Researcher: The binder covers a mostly helical surface of a Streptomyces IS110 family transposase, where a hydrophobic strip runs between charged side chains.

The target sequence is: MSHGQHVVEVNRPDRAERRRIGKSDPIDAYAAARAVLSERASSAPTDDTVAGIRVLHNAARSAVKARTAALNQIGSILITAPETVRARYGRLKGADRTDALARLRPAGDAIHTAVLTVLKSLARRVKELTAEHQALVKALDSLVTVL

The starting binder is: DEEEERRRRRRRQYFEIAALLLSFLADAKKFIETLPDDGDDGDERREAYRRRYERIARAVARAQARAGQ

A model of the two together, with the target as the first chain:
């Protein structure tokens, strides 16, 4: 059983989408009330349901887009990075590379330090967006389950 | 004709839900393809994500069916 991130701290993907997403702690009581009302009114969605799905989708799309951009930036930096950096991190792939870069302790001369600092920052961003997207998927899954 | 108006609104809502979820699934499919796959132990996070993906895909089918009613 996994206890993922609390839905409440889900996203900051887009300024237009800064509103809180999902139904938080009163969700159990609210979901129960909606289930009863839906049973009596024949399982129809509400405008709230459509709006919730739209907000979650928009945030999820933004997270995927930002994550892809960060991954592309990591790749581009590694192509032109100093040889010592390329030799160490160029062979890694996927999550192994992201994890290694996120744990960097930038050091060395000014150029090595600058390159490693940016790589670390981008890798941490990739990990945060991965977790954010998974939390949004979990929220969307919960929302559509009551349809 | 209030009943027909209500039925028309419901169909629009389900159609929009299906369209939003389909768009989400297309993005999520690309995301799954870039998820960590170290192949060593299998990843419970990846499997949980796939199960959620599949449930959302089934919700699309339900919404599409209801939009046709």
């Amino acid at each position: 059983m996994s206890h993922g991130q609390h839905v409440v701290e889900v996203n900051r993907p887009d300024r237009a989408e800064r509103r809180r997403i999902g139904k938080s702690d009163p969700i159990d009581a609210y979901a129960a009330a909606r289930a009863v009302l839906s049973e009596r009114a024949s399982s129809a969605p509400t405008d709230d349901t459509v709006a919730g799905i739209r907000v979650l989708h928009n945030a999820a799309r933004s997270a995927v887009k930002a994550r892809t951009a960060a991954l592309n930036q990591i790749g581009s930096i590694l192509i032109t990075a100093p040889e010592t950096v390329r030799a160490r991190y160029g062979r890694l792939k996927g999550a192994d590379r992201t994890d290694a870069l996120a744990r960097l302790r930038p050091a060395g001369d000014a150029i090595h330090t600058a390159v490693l600092t940016v790589l670390k920052s981008l890798a941490r961003r990739v990990k945060e967006l991965t977790a954010e997207h998974q939390a949004l998927v979990k929220a969307l899954d919960s929302l559509v389950t009551v349809l | 004709d209030e009943e027909e108006e209500r039925r028309r609104r419901r169909r629009r809502q389900y159609f929009e839900i299906a369209a939003l979820l389909l768009s989400f699934l297309a993005d999520a499919k690309k995301f799954i393809e870039t998820l960590p796959d170290d192949g060593d132990d299998g990843d419970e996070r990846r499997e949980a994500y796939r199960r959620r993906y599949e449930r959302i895909a089934r919700a699309v089918a339900r919404a599409q069916a209801r939009a046709g009613q």

Modeller: Every structure and change in binding here is a prediction, with nothing measured. The 69-residue minibinder lays its first helix along target V50, I53, H57 and L140, and its second across target V137, D141 and V144. It is our initial working design, the one to beat.

Researcher: In the model, do D27→Q, R62→F and R66→F tighten or loosen the complex?

Modeller: They loosen it greatly. Binder position 27 loses its salt bridge to target R61, and position 62 its hydrogen bond to the target V144 backbone. The phenylalanines reach target A33, V36 and L37 in a shifted pose, apparently a poor exchange for those polar links.

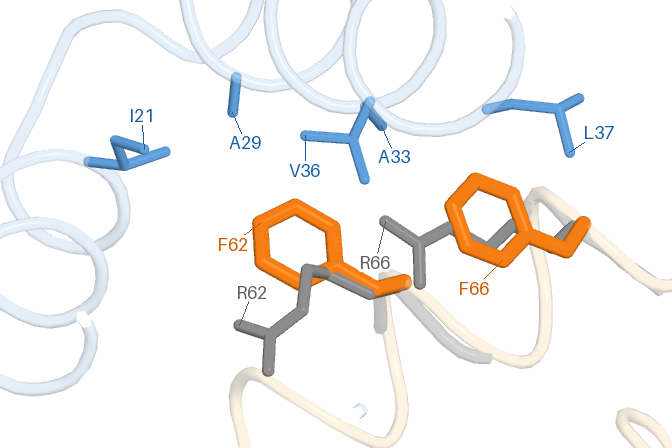
R62→F and R66→F near target A33, V36 and L37, with the old binder overlaid on the new pose, old side chains gray, new ones orange and target residues blue. Dashes in these pictures mark polar contacts in a single prediction; the description keeps to bonds found in a majority of the models.

Researcher: Is binding lost with E16→Y, F24→N and Y49→L?

Modeller: Yes, predicted binding declines sharply. The binder sits differently, with Y16 against target I53 and L140 where E16 paired with target R54. Binder N24 and L49 keep almost none of the old aromatic packing, so several losses may contribute.

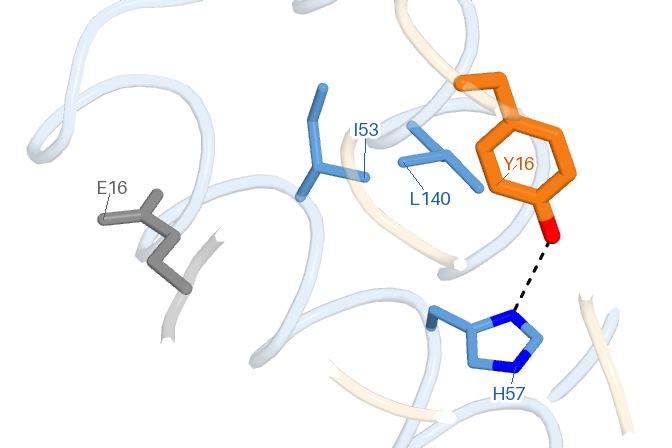
E16→Y near target I53, H57 and L140, with the old binder overlaid on the new pose.

Researcher: True or false: E16→I, L20→S, L21→R and S23→L make a weaker binder.

Modeller: True, it is predicted to be far weaker. No reliable pose emerges, so the new contacts are unknown. Binder L20 ordinarily covers target I53, and L21 meets target L140 and V144. Serine and charged arginine plausibly suit that greasy surface badly.

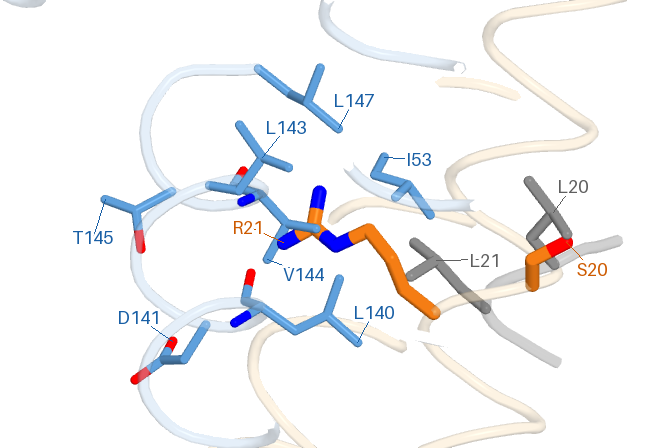
L21→R and L20→S placed on the earlier pose, near target I53, L140 and V144.

Researcher: Do L20→I, F24→A and R55→S tighten or loosen the modelled complex?

Modeller: Neither appreciably, so the working design stays. In a shifted pose, binder I20 adds contact with target H57, while A24 cannot reach target A60, V137 or L140. Binder S55 hydrogen-bonds to target D141 in place of a salt bridge. Gains and losses may cancel.

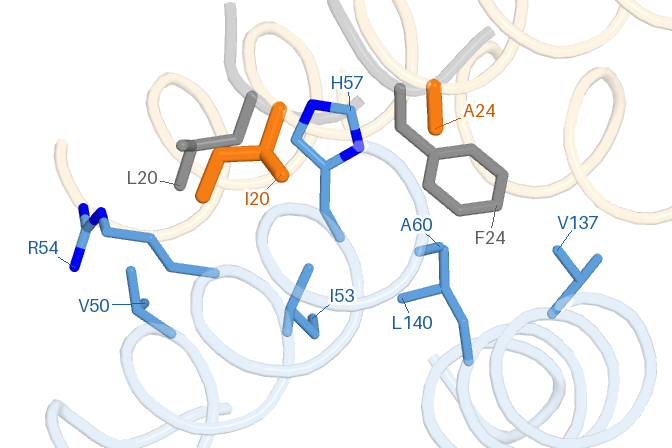
L20→I and F24→A near target I53, H57, V137 and L140.

Researcher: Is binding lost with L21→Y, P36→R and R52→A?

Modeller: Yes, predicted binding falls steeply, and the binder's placement is uncertain. Tyrosine may be too bulky for the leucine's place against target L140 and V144. Binder P36's contact with target A95 and R52's salt bridge to target D141 are also at stake.

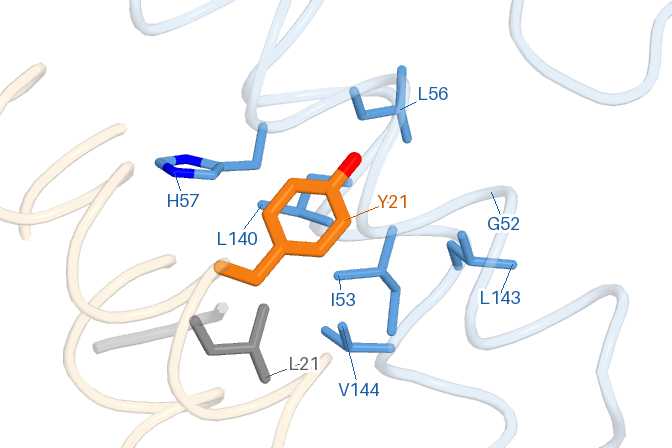
L21→Y placed on the earlier pose, near target I53, L140 and V144.

Researcher: True or false: R10→Y, Y14→M and L35→A weaken the binder.

Modeller: True, it is weaker in the model. Binder Y10 and M14 still rest on target A44 and P45, and position 35 remains peripheral. Methionine lacks the hydroxyl for bonding to the target S43 backbone, which may explain part of the decline.

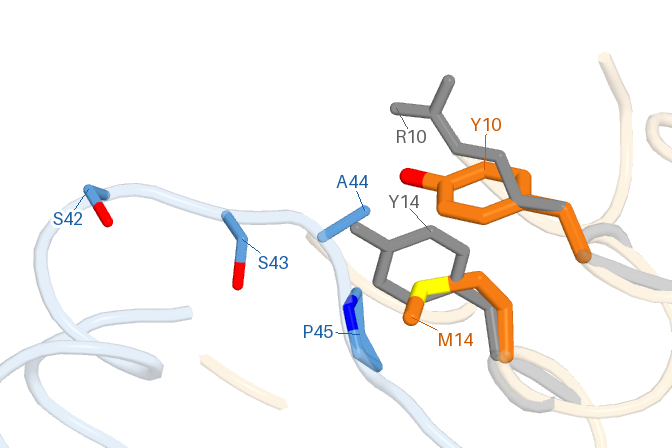
R10→Y and Y14→M beside target S43, A44 and P45.

Researcher: Do L20→I, F24→V, E44→A and R46→Y tighten or loosen the predicted complex?

Modeller: They loosen it considerably. The pose shifts, and although binder I20 gains target H57, V24 gives up the ring's contacts with target A60, V137 and L140. Binder positions 44 and 46 have no lasting contact before or after. The contacts don't explain why this fares so much worse than the design with A24.

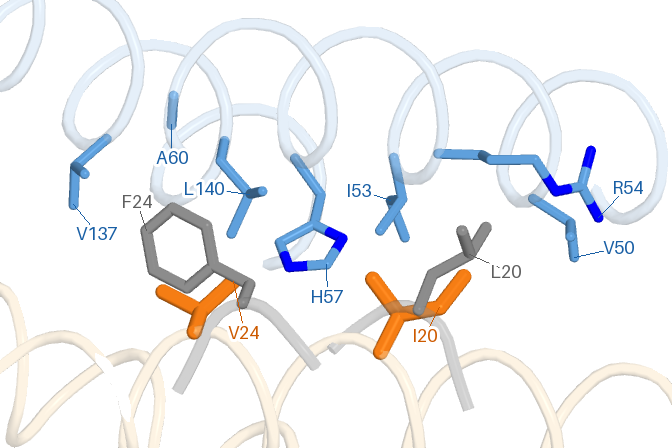
F24→V and L20→I near target I53, H57, A60 and L140.

Researcher: Is binding lost with L20→I, A48→N and R55→S?

Modeller: No, predicted binding improves, and all three mutations enter the working design. Binder I20 keeps target I53 and R54 and adds H57. Binder S55 trades the salt bridge for hydrogen bonds to target D141 and T145, while N48 makes no persistent contact. The earlier design with I20 and S55 only broke even, suggesting that keeping F24, or adding N48, matters.

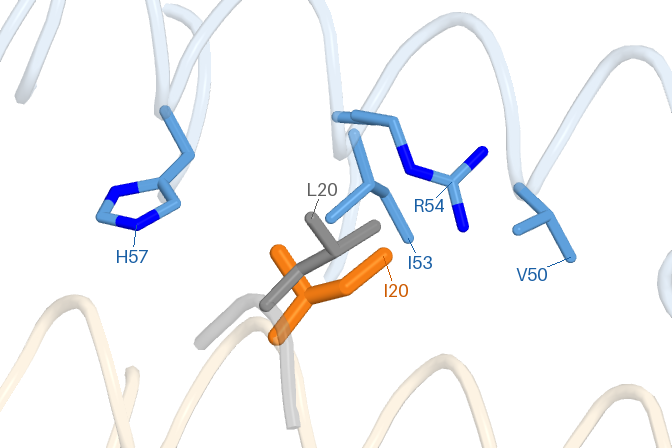
L20→I beside target V50, I53, R54 and H57.

Researcher: True or false: Y14→V, F31→H and Y53→F weaken this working design.

Modeller: True, it is expected to be far weaker, with no dependable pose. Beforehand, binder Y14 touches target P45, binder Y53 touches target V137, and binder F31 nestles among target V64, R67 and H133. The more polar histidine may fit there poorly, but its effect isn't isolated.

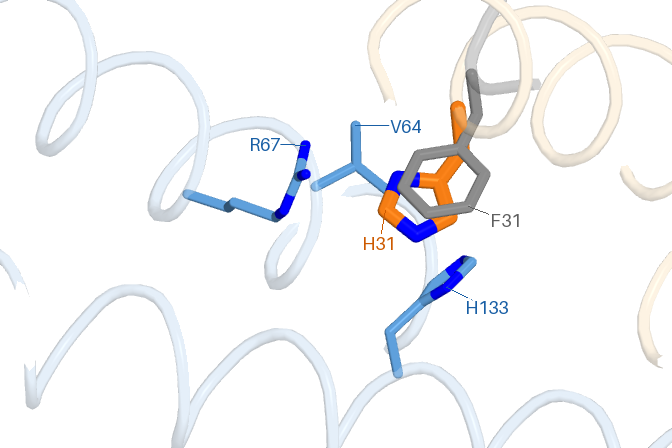
F31→H placed on the earlier pose, among target V64, R67 and H133.

Researcher: Do Y14→L, F31→Q, Y53→I and R66→W tighten or loosen the complex?

Modeller: They loosen the modelled complex greatly. Binder Q31 and I53 let go of the target as the pose shifts, while L14 keeps target P45. Binder W66 swaps a backbone hydrogen bond for packing against target A44, P45 and L147, apparently too little to replace the lost aromatic contacts.

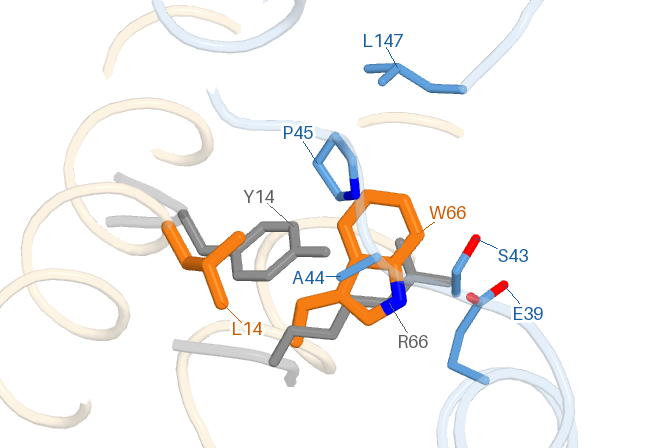
R66→W and Y14→L near target A44, P45 and L147, with the old binder overlaid on the new pose.

Researcher: Is binding lost with Y14→M, L21→Y and S55→Y?

Modeller: Yes, computed binding drops heavily, leaving no trustworthy pose to inspect. Tyrosine may again crowd the site at target L140 and V144, and a large ring is unlikely to reproduce binder S55's hydrogen bonds to target D141 and T145.

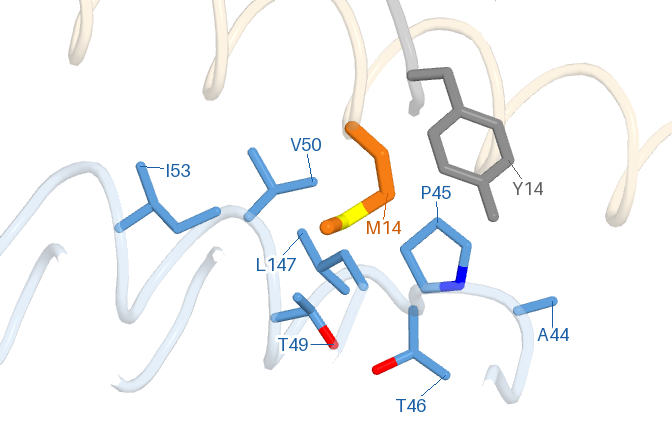
Y14→M placed on the earlier pose, near target A44, P45 and T46.

Researcher: True or false: A28→L, T34→R, R45→V and R52→H make a weaker binder.

Modeller: False, it is predicted to be stronger, and becomes the working design. Binder L28 reaches target V137, which alanine did not. Binder H52 hydrogen-bonds to target D141, giving up a salt bridge but removing a positive charge beside target K138. Binder positions 34 and 45 release target R67 and T130, while binder D38 gains bonds to the backbone of target A95 and D96. Added packing and reduced repulsion plausibly help, though no mutation can be credited alone.

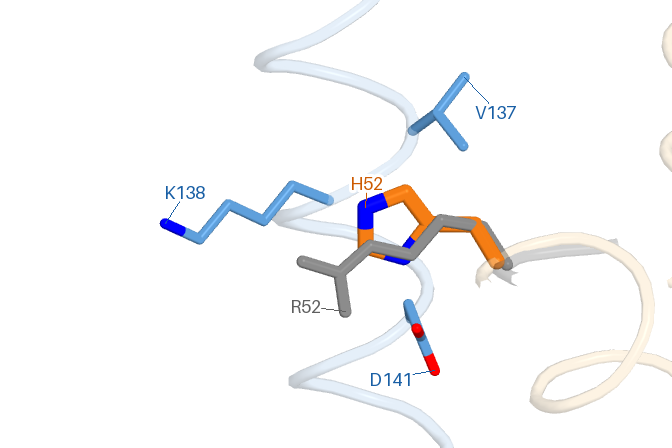
R52→H beside target V137, K138 and D141.

Researcher: Do R10→I, F24→T and D37→A tighten or loosen the complex?

Modeller: Neither; modelled binding is about level, and they are not kept. Binder T24 loses target V137 but holds L140 and hydrogen-bonds to H57, perhaps compensating for the ring. Binder I10 settles more closely on target A44 and P45, and position 37 stays disengaged.

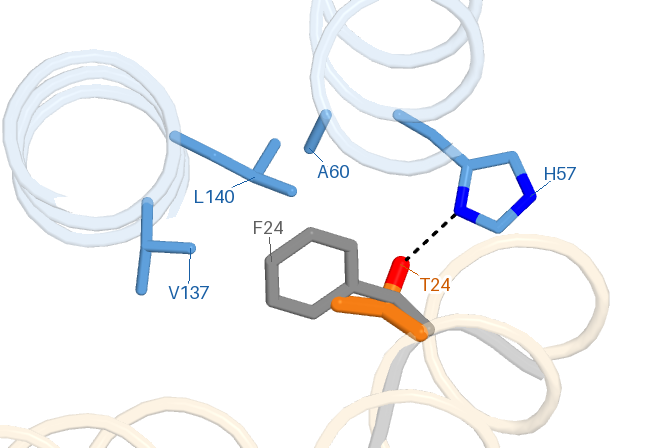
F24→T near target H57, A60, V137 and L140.

Researcher: Is binding lost with D40→E, I56→V, R62→E and R66→E?

Modeller: No, it's roughly preserved in the prediction, and the working design stands. Binder V56 adds target L140 to its D141 contact, and E40 just grazes target D96. The arginines' hydrogen bonds to the backbone at target V144, T145 and L147 disappear, so they seem dispensable here.

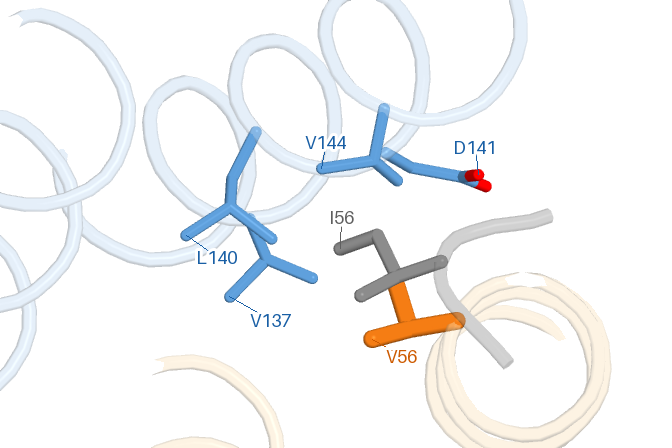
I56→V near target V137, L140, D141 and V144.

Researcher: True or false: F24→A, K30→A, Y49→T and H52→R weaken the binder.

Modeller: False; predicted binding barely shifts, and nothing is carried forward. Binder A24 retains only target H57, T49 loses target H133 and Q134, and position 30 stays free. Binder R52 restores both the salt bridge to target D141 and the like charge near K138. New packing by binder V45 and I56 may offset the missing rings.

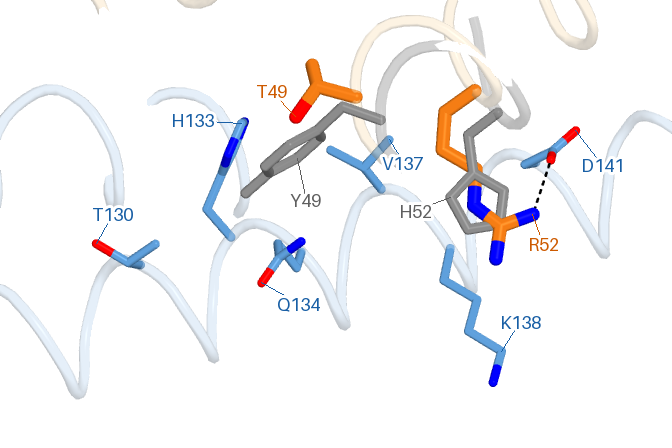
H52→R and Y49→T near target H133, Q134, K138 and D141.

Researcher: In the model, do L21→I, L28→V and D40→L tighten or loosen the complex?

Modeller: They loosen it greatly. Binder I21 exchanges target L140 for I53, and the shorter V28 scarcely reaches target V137. Binder L40 gains target R67 and T130, but polar links to target R54, R61 and A95 are lost elsewhere. Side-chain shape seems to matter as well as hydrophobicity.

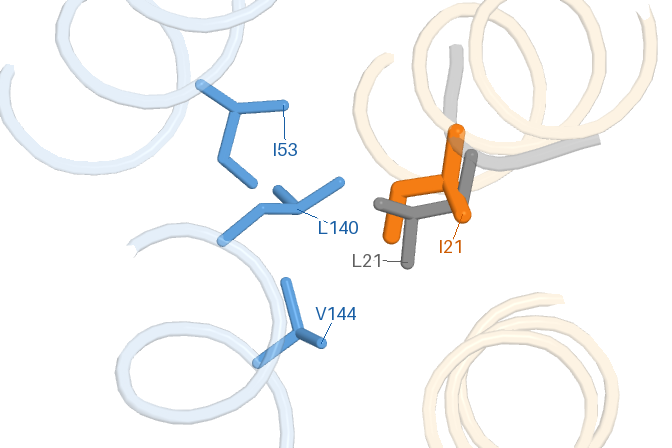
L21→I among target I53, L140 and V144.

Researcher: Is binding lost with Y14→Q, E16→D and I56→L?

Modeller: No, it's predicted to hold about steady, so the working design stays. Binder Q14 leaves target P45, and the shorter D16 loses the salt bridge to target R54. Binder L56 picks up target L140, possibly balancing those losses.

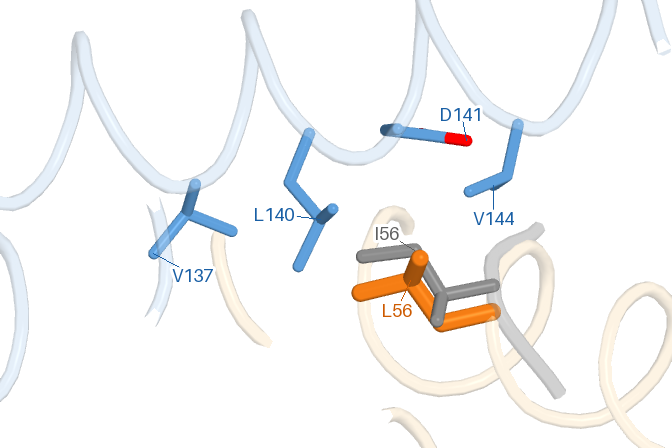
I56→L near target V137, L140, D141 and V144.

Researcher: Which design is best overall?

Modeller: The one carrying L20→I, A28→L, T34→R, R45→V, A48→N, R52→H and R55→S. It is predicted to bind far better than the start, with a confidently modelled interface.

Its sequence is: DEEEERRRRRRRQYFEIAAILLSFLADLKKFIERLPDDGDDGDEVRENYRRHYESIARAVARAQARAGQ

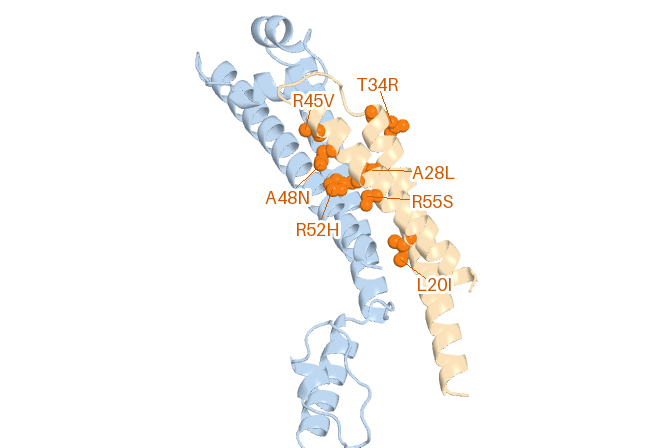
The whole final complex, with the target pale blue, the binder pale orange and side chains that differ from the start as orange spheres.

Researcher: What does this target want from a binder?

Modeller: The predictions favor a hydrophobic face on the first helix: binder I17 and I20 over target I53, L21 against target L140 and V144, L28 reaching target V137, and aromatic F31 among target V64, R67 and H133. Alongside it, acidic binder E16 and D27 meet target R54 and R61, though the first pairing can be spared. On the second helix, they favor neutral hydrogen-bonding residues, H52 and S55, facing target D141.

Binder positions 14, 24, 49 and 56 accept some substitutions, depending on what accompanies them. Because mutations come in groups, each preference is an inference. The clearest predicted warning is against replacing binder L21 with a charged, aromatic or beta-branched residue, or F31 with a polar one: every such design fares far worse.